# Replacements at a nanobody interface with a DUF5615 protein

The surface that the nanobody covers on its target, a DUF5615 domain-containing protein from Chloroflexota, is built from helices, a short strand and neighbouring loops. It mixes acidic and basic side chains with aromatic and aliphatic ones.

Target sequence: MAAVTTRLYIALYTDADVNGKLASQIRKHGYDAVSAYEVGNAGFDDGQQIEYAIQQERAILTHNAQDFEPLYEKYWNEGREHWGIIISDQMPIGEMLRRLLRLLDSVDSGEMRNGLRHLGEFK

Starting nanobody (VHH) sequence: QVQLQESGGGLVQPGGSLRLSCAASGFDFKYYFMSWVRQAPGEGREWVSSITFTGFVTYYADSVKGRFTIARDNVKNTLYLLMDSLKSDDTAVYYCARTDSPRGPYASWGQGTQVTVSS

This is the structural model for those sequences.
Amino acid sequence: MAAVTTRLYIALYTDADVNGKLASQIRKHGYDAVSAYEVGNAGFDDGQQIEYAIQQERAILTHNAQDFEPLYEKYWNEGREHWGIIISDQMPIGEMLRRLLRLLDSVDSGEMRNGLRHLGEFK
Amino acid sequence: QVQLQESGGGLVQPGGSLRLSCAASGFDFKYYFMSWVRQAPGEGREWVSSITFTGFVTYYADSVKGRFTIARDNVKNTLYLLMDSLKSDDTAVYYCARTDSPRGPYASWGQGTQVTVSS
């Protein structure tokens, strides 16, 4: 029997290319989020960012589709698990926050596990 | 309403080529993985190919690798499948599908376009 613990809500990690104030705004709404800036990872490359997010059991939010889509493919092909990758276009922080809150409210951590989603779908 | 409309199927001889198109409407096409899936008579649906949001990454079933090319145009909201070196085993109805990951599950389907490969 395999024991699987599913967390109810996504815990979020925002990549260094995401506005550093977003994580604190998400926390004000009762969700779990940290930014690369808050933990001293602003200088990490994309591989280091996703590995940190995995270690912390967090989905990673990034604007960098060009680098993270291939990373998703690599992990999918290797069978290596992660807590999810969320791609977002550049947009004003207020709009990002609204979309993220809709995502966090409608997608649980199990649904996000090993997934690749675009924030644009959460209008 | 999510709508997916396939076209470009037809009758072709072995070794021939076809280009399938799928026009998408009713959703923000550029935010979703897209897939081609086929169904031969009397069989279940078989995954053929998938493509990520930007098109940077493509996935192919072993049976079509090197012969088929998936592409998308996010300005025209259109998905494509270029099929080369067609074989009789490729005979099927081809469906365009919206998904959240390679190989599914599939949230929405088109009505399909028939591809027939015979001499």

Every structure and every verdict on binding here comes from computation, not measurement. Residues are numbered sequentially along each chain, without an antibody scheme. Each candidate carries script-chosen replacements in the binder's complementarity-determining regions (CDRs) and is compared with the current lead, the best design so far.

## Asp100His

The prediction for Asp100His is that binding goes up. The starting design has no reliable placement on the target, whereas the candidate docks with His100, in CDR3, lying against target Arg117 and hydrogen-bonding to it. A largely neutral ring may suit this spot better than a carboxylate, although there are no earlier contacts to compare. The candidate becomes the current lead.

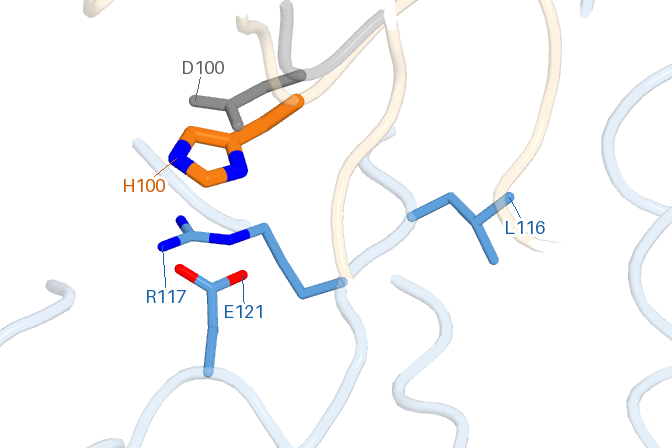
Asp100His, with the old side chain in gray, the new one in orange and target Leu116, Arg117 and Glu121 in blue. Here and below, any dashes link polar atoms that lie close in one sampled model; the discussion ignores those that don't recur across predictions.

## Phe33Ile + Thr58Gly + Ser101Tyr + Arg103Ile

The modelled grip of the Phe33Ile + Thr58Gly + Ser101Tyr + Arg103Ile candidate tightens. In CDR3, Ser101 only grazes target Tyr72, while Tyr101 hydrogen-bonds to the backbone of target Glu111 and rests on target Gly115. Ile103 meets target Trp76, as the arginine does. In CDR1, Ile33 keeps target Leu116 but gives up target Tyr72, and position 58 in CDR2 remains marginal to target Glu73.

Elsewhere, binder Thr52 and Tyr59 gain packing against target Glu69 and Tyr72 respectively, and binder Phe56 leaves target Pro70. No single replacement can be credited, and all four are carried forward.

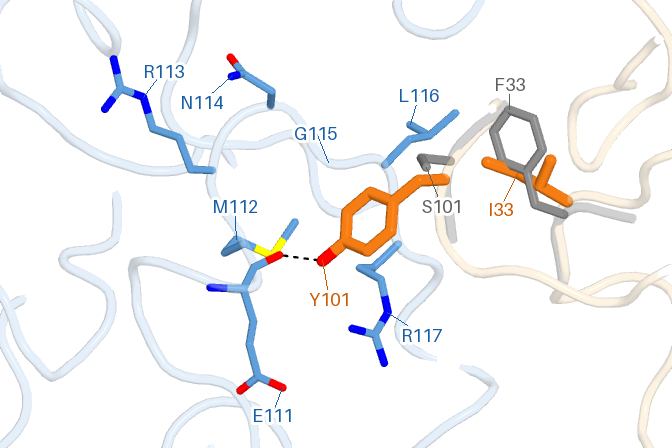
Ser101Tyr and Phe33Ile beside the target stretch from Glu111 to Arg117.

## Tyr101His

If the binder carries Tyr101His, it is expected to bind about as strongly. Histidine keeps the tyrosine's contacts, adds hydrogen bonds to the backbone of target Arg113 and Gly115, and touches target Asn114. Binder His100 also gains contacts with target Leu116 and Glu121. The added polar bonds may only repay the cost of displacing water. Tyr101 stays.

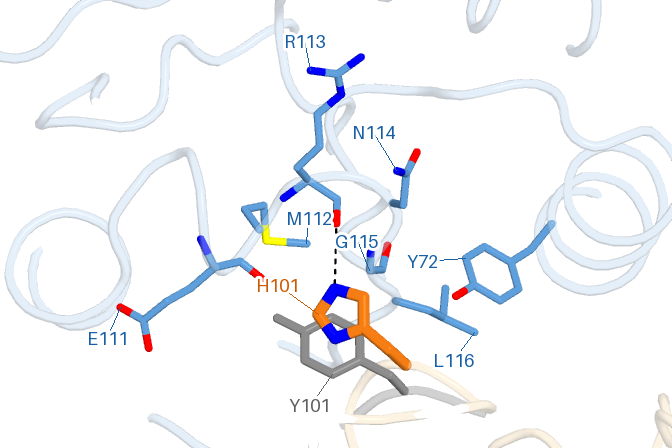
Tyr101His with target Tyr72 and the stretch from Glu111 to Leu116.

## Phe56Ile

Through Phe56Ile, the binder's predicted affinity rises. Both side chains at this CDR2 position lie against target Gln66, but the backbone of binder Thr54 now hydrogen-bonds to target Glu69. The smaller, branched residue plausibly lets the loop settle better against the helix. Ile56 joins the current lead.

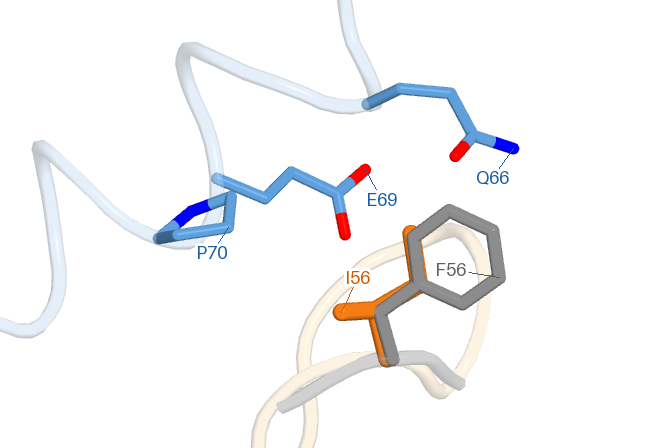
Phe56Ile next to target Gln66, Glu69 and Pro70.

## Ile33Phe

Relative to the current lead, Ile33Phe gives a roughly equivalent binder in the model. The restored ring reaches target Tyr72 as well as Leu116, but binder Tyr59 loses its packing against target Tyr72 and its hydrogen bond to the backbone of target Glu73. Gain and loss appear to cancel, and Ile33 is retained.

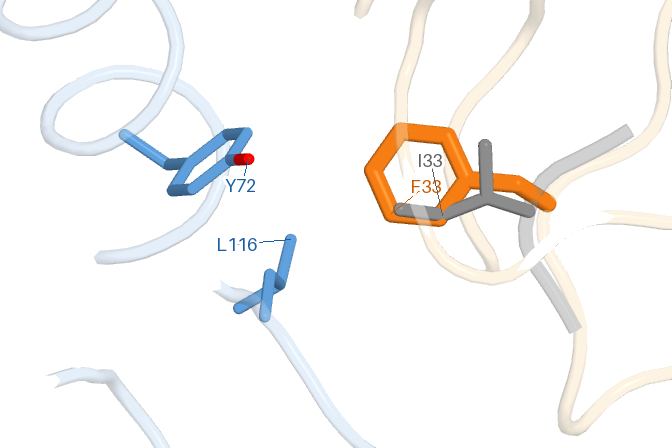
Ile33Phe with target Tyr72 and Leu116.

## Ile56Ser

The prediction for Ile56Ser is that binding goes down. Serine exchanges the isoleucine's packing against target Gln66 for a hydrogen bond to target Glu69. A bond that water could equally supply is probably poor compensation for the lost nonpolar surface. Ile56 stays.

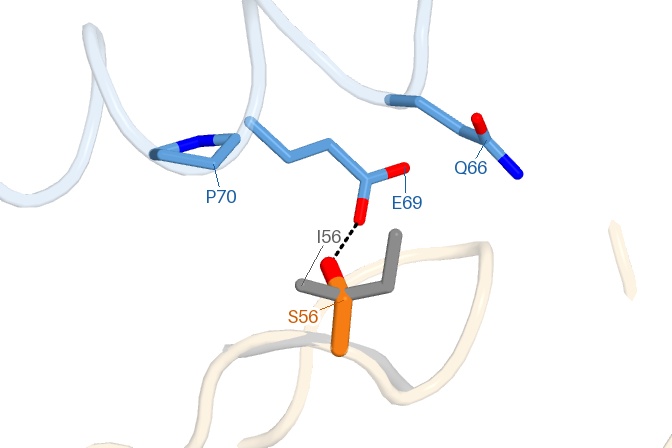
Ile56Ser beside target Gln66, Glu69 and Pro70.

## Tyr31Asn + Thr52Lys + Thr54Ala + His100Arg

The computed grip of the Tyr31Asn + Thr52Lys + Thr54Ala + His100Arg candidate loosens greatly, and no dependable docking remains. In the current lead, Tyr31 covers target His118, Gly120 and Glu121, both threonines hydrogen-bond to target Glu69, and His100 engages target Arg117. The replacements disturb all three CDRs and would put an arginine beside an arginine, but their effects cannot be separated. None is kept.

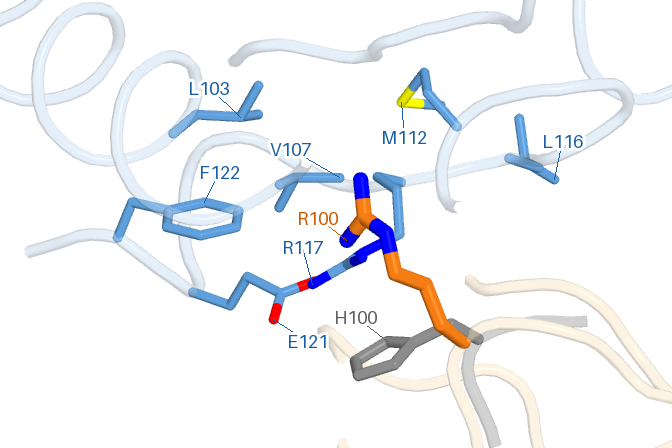
His100Arg, with the candidate laid onto the earlier design's pose, near target Leu116, Arg117, Glu121 and Phe122.

## Asp28Glu

If the binder carries Asp28Glu, it is predicted to bind with much the same strength. Either acid at this CDR1 position forms a salt bridge with target Lys123, and the longer glutamate also lies against it. The flexible lysine seems to accommodate both lengths. Asp28 remains.

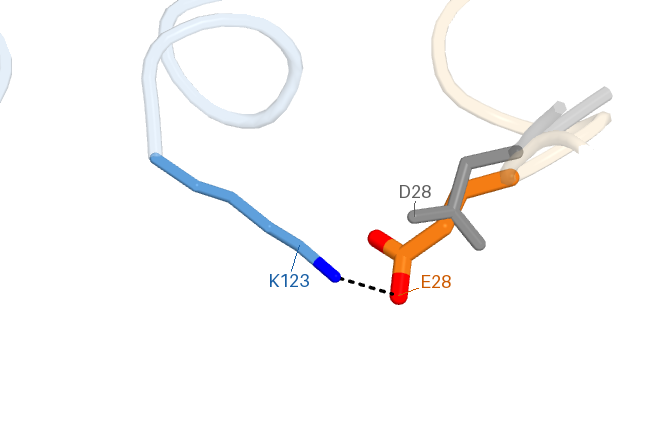
Asp28Glu with target Lys123.

## Thr54Asn

Through Thr54Asn, modelled affinity falls steeply. Thr54, in CDR2, holds target Glu69 by packing and by hydrogen bonds from both backbone and side chain. Asparagine merely brushes target Ala65 and Glu69, and binder Phe53 also loses contact with that glutamate. Polarity alone is apparently insufficient without a shape that fits. Thr54 is retained.

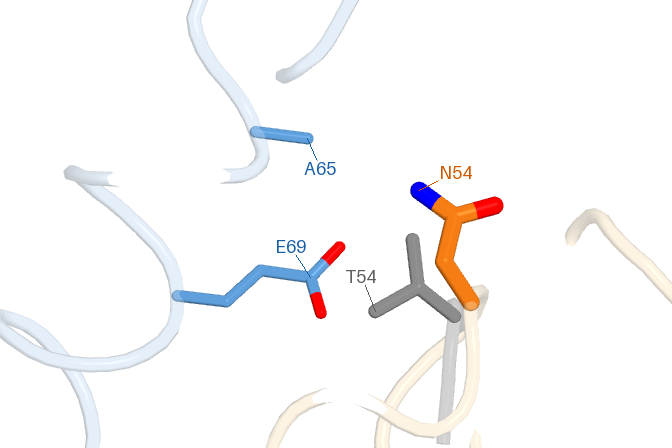
Thr54Asn beside target Ala65 and Glu69.

## Pro102Val

Relative to the current lead, Pro102Val makes a better predicted binder. Proline in this CDR3 position touches only target Tyr72, whereas valine spans target Tyr72 and Trp76. Binder His100 gains a backbone-to-backbone hydrogen bond with target Leu116, and binder Tyr101 reaches target Asn114, although binder Phe53 and Tyr59 lose packing against target Glu69 and Tyr72 respectively. Wider coverage of the aromatic pair and release from proline's backbone constraint may both help. Val102 is adopted.

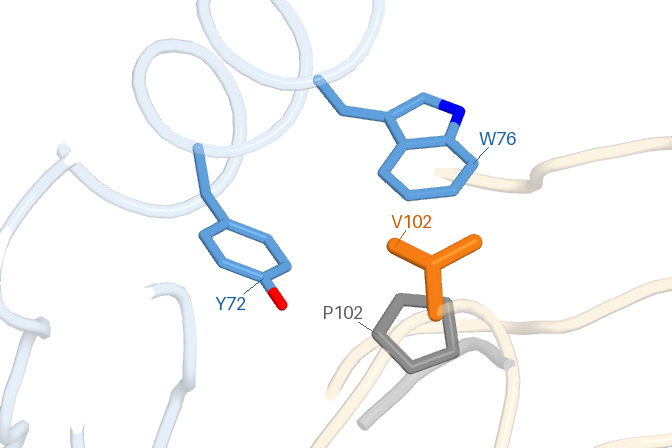
Pro102Val with target Tyr72 and Trp76.

## Phe53Leu

For Phe53Leu, computed binding is up. In CDR2, phenylalanine contacts target Ile87, Leu116, Arg117 and His118, of which leucine keeps only Leu116 and His118. Binder Ile33 gains target Tyr72, while binder Val57 leaves target Glu69 and Pro70. These contacts do not readily explain the improvement, though leucine may fit the strand with less strain. Leu53 is carried forward.

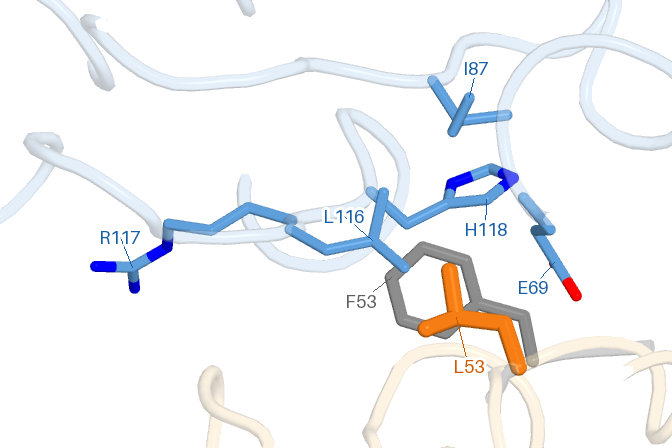
Phe53Leu among target Glu69, Ile87, Leu116, Arg117 and His118.

## Tyr31Arg + Gly55Arg + Tyr59Glu + Tyr101His

The predicted grip of the Tyr31Arg + Gly55Arg + Tyr59Glu + Tyr101His candidate loosens sharply, and the binder cannot be placed with confidence. It gives up Tyr31 on target His118 and Gly120, Tyr59 on target Glu73 and Trp76, and Tyr101 on target Asn114 and Gly115. A bulky arginine also replaces Gly55, which skims target Glu69. Since Tyr101His alone is tolerated in an earlier lead, the three charged replacements are likelier causes, but none is isolated. The current lead stands.

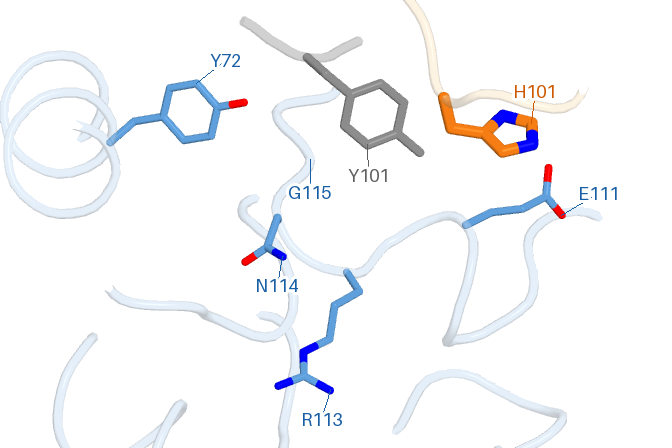
Tyr101His, with the candidate laid onto the earlier design's pose, near target Tyr72, Glu111, Arg113, Asn114 and Gly115.

## Ile56Ser alongside Leu53 and Val102

If Ile56Ser is made in the current lead, which now contains Leu53 and Val102, the binder is expected to bind far less strongly. Serine loses target Gln66 and this time finds no lasting partner. The binder shifts, and its Thr52 comes away from target Leu116. Isoleucine thus seems to help position CDR2, with the cost of removing it depending on the surrounding sequence. Ile56 stays.

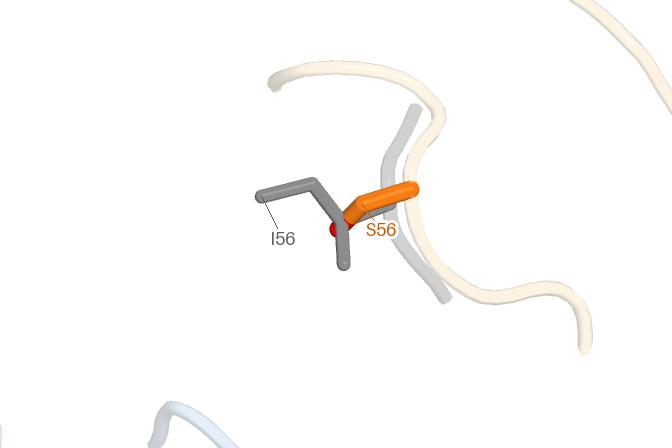
Ile56Ser, with the old binder laid onto the new pose and no target residue near enough to draw.

## Thr54Tyr

With Thr54Tyr, predicted affinity holds about steady. Tyrosine lacks the threonine's side-chain hydrogen bond to target Glu69 but preserves the backbone bond and the packing. It also lies against target Ala65, Ile87 and His118 and hydrogen-bonds to target Asp89 and His118, while binder Leu53 and Ile56 gain backbone bonds to target Glu69. The richer network brings no clear advantage, perhaps because burying polar groups has a price. Thr54 remains.

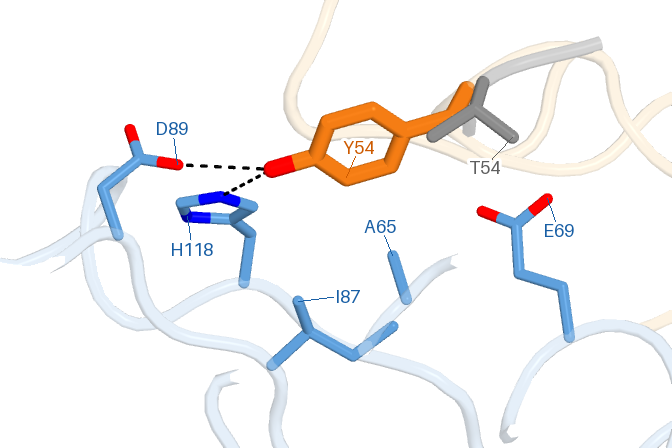
Thr54Tyr among target Ala65, Glu69, Ile87, Asp89 and His118.

## His100Asp

Relative to the current lead, His100Asp makes a far poorer binder in the model. Aspartate keeps the backbone bond to target Leu116 and the packing against target Arg117, with which it now forms a salt bridge, and binder Trp47 gains target Trp76. However, the carboxylate sits close to target Glu121. Repulsion and the cost of desolvating a charge probably outweigh the bridge, consistent with the earlier gain from Asp100His. His100 is retained.

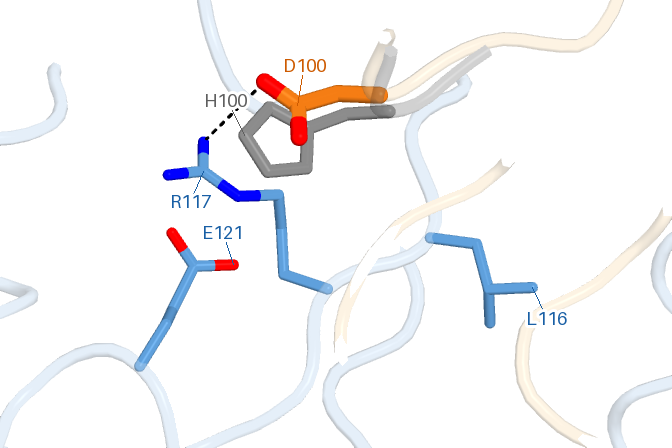
His100Asp with target Leu116, Arg117 and Glu121.

## Tyr31Lys

The prediction for Tyr31Lys is that binding drops severely. The CDR1 tyrosine rests on target His118 and Gly120, and with lysine in its place no trustworthy complex emerges. A flexible, charged chain presumably cannot stand in for a flat ring. Losing this ring may also contribute to the decline of both combined candidates that replace it. Tyr31 stays.

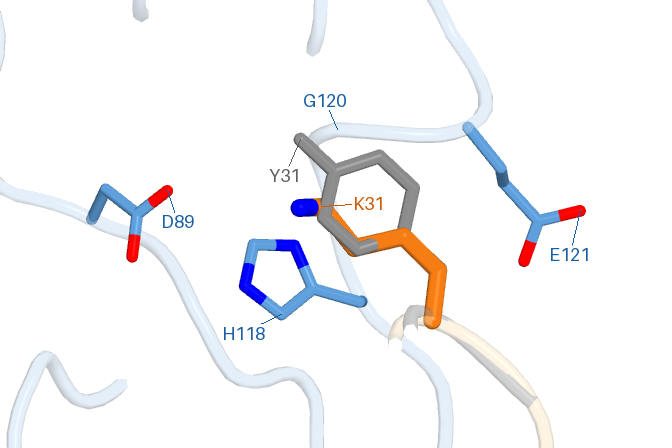
Tyr31Lys near target Asp89, His118, Gly120 and Glu121.

## Ile56Tyr

The modelled grip of the Ile56Tyr candidate loosens. Tyrosine settles against target Pro70 instead of Gln66. With phenylalanine and serine also inferior to isoleucine, this position appears to prefer an aliphatic side chain of intermediate size. The current lead is unchanged.

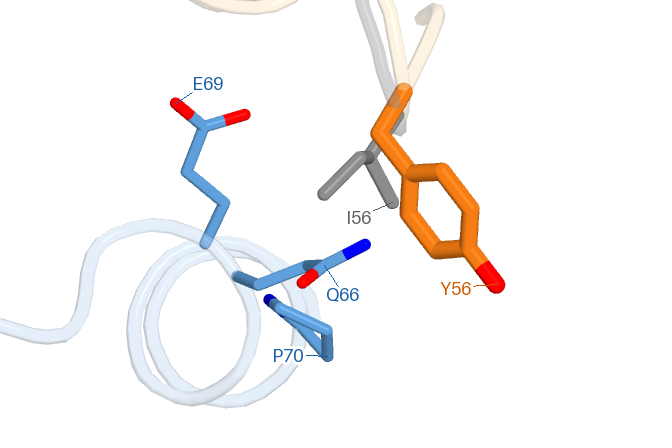
Ile56Tyr beside target Gln66, Glu69 and Pro70.

## Thr54Ser

If the binder carries Thr54Ser, it is predicted to bind much less strongly. Serine retains both the backbone and side-chain hydrogen bonds to target Glu69, but without the methyl group it no longer packs against that residue. Threonine and tyrosine supply such packing while serine and asparagine do not, which suggests that close contact matters beyond hydrogen bonding. Thr54 is kept.

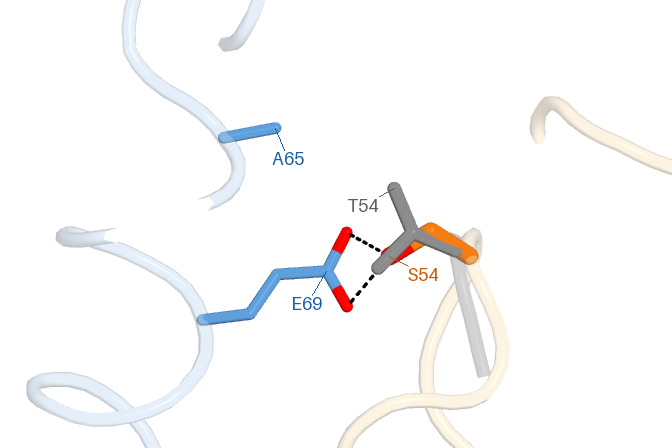
Thr54Ser with target Ala65 and Glu69.

## The accumulated replacements and what the target favors

The best design overall is the lead established by Phe53Leu. It carries Phe33Ile + Phe53Leu + Phe56Ile + Thr58Gly + Asp100His + Ser101Tyr + Pro102Val + Arg103Ile, has a confidently modelled interface, and is predicted to bind far better than the start.

Final sequence: QVQLQESGGGLVQPGGSLRLSCAASGFDFKYYIMSWVRQAPGEGREWVSSITLTGIVGYYADSVKGRFTIARDNVKNTLYLLMDSLKSDDTAVYYCARTHYVIGPYASWGQGTQVTVSS

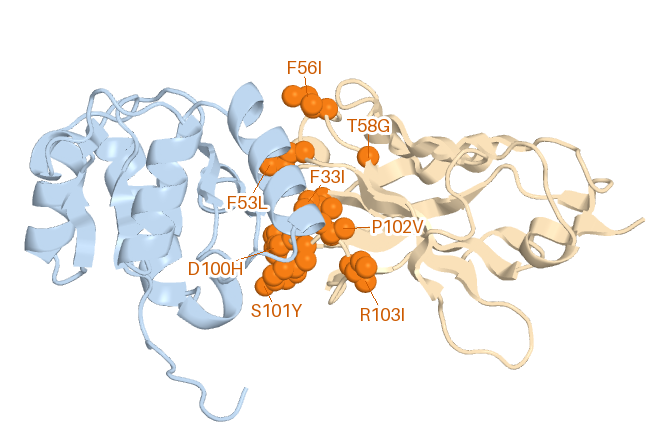
The whole final complex, with the target in pale blue, the binder in pale orange and side chains that differ from the start as orange spheres.

The predictions favor a binder that engages this target through all three CDRs. In CDR1, they favor the aromatic Tyr31 over target His118 and Gly120, while position 28 accepts either acid and position 33 either isoleucine or phenylalanine. In CDR2, Thr52 and Thr54 hold target Glu69, and position 54 appears to need a side chain that also packs against it. Medium-sized aliphatic residues do best at position 53, against target Leu116 and His118, and at position 56, against target Gln66. Binder Tyr59 covers target Glu73 and Trp76, though it is never varied alone.

In CDR3, the predictions favor histidine at position 100 against target Arg117 and valine at position 102 across target Tyr72 and Trp76, with binder Ile103 alongside. Either tyrosine or histidine at position 101 can bond to the target backbone at Glu111.

They disfavor aspartate at binder position 100, lysine at 31, serine or asparagine at 54, and serine or an aromatic ring at 56. On this surface, additional hydrogen bonds or a new salt bridge do not by themselves ensure stronger predicted binding, and well-fitted packing is the feature to preserve.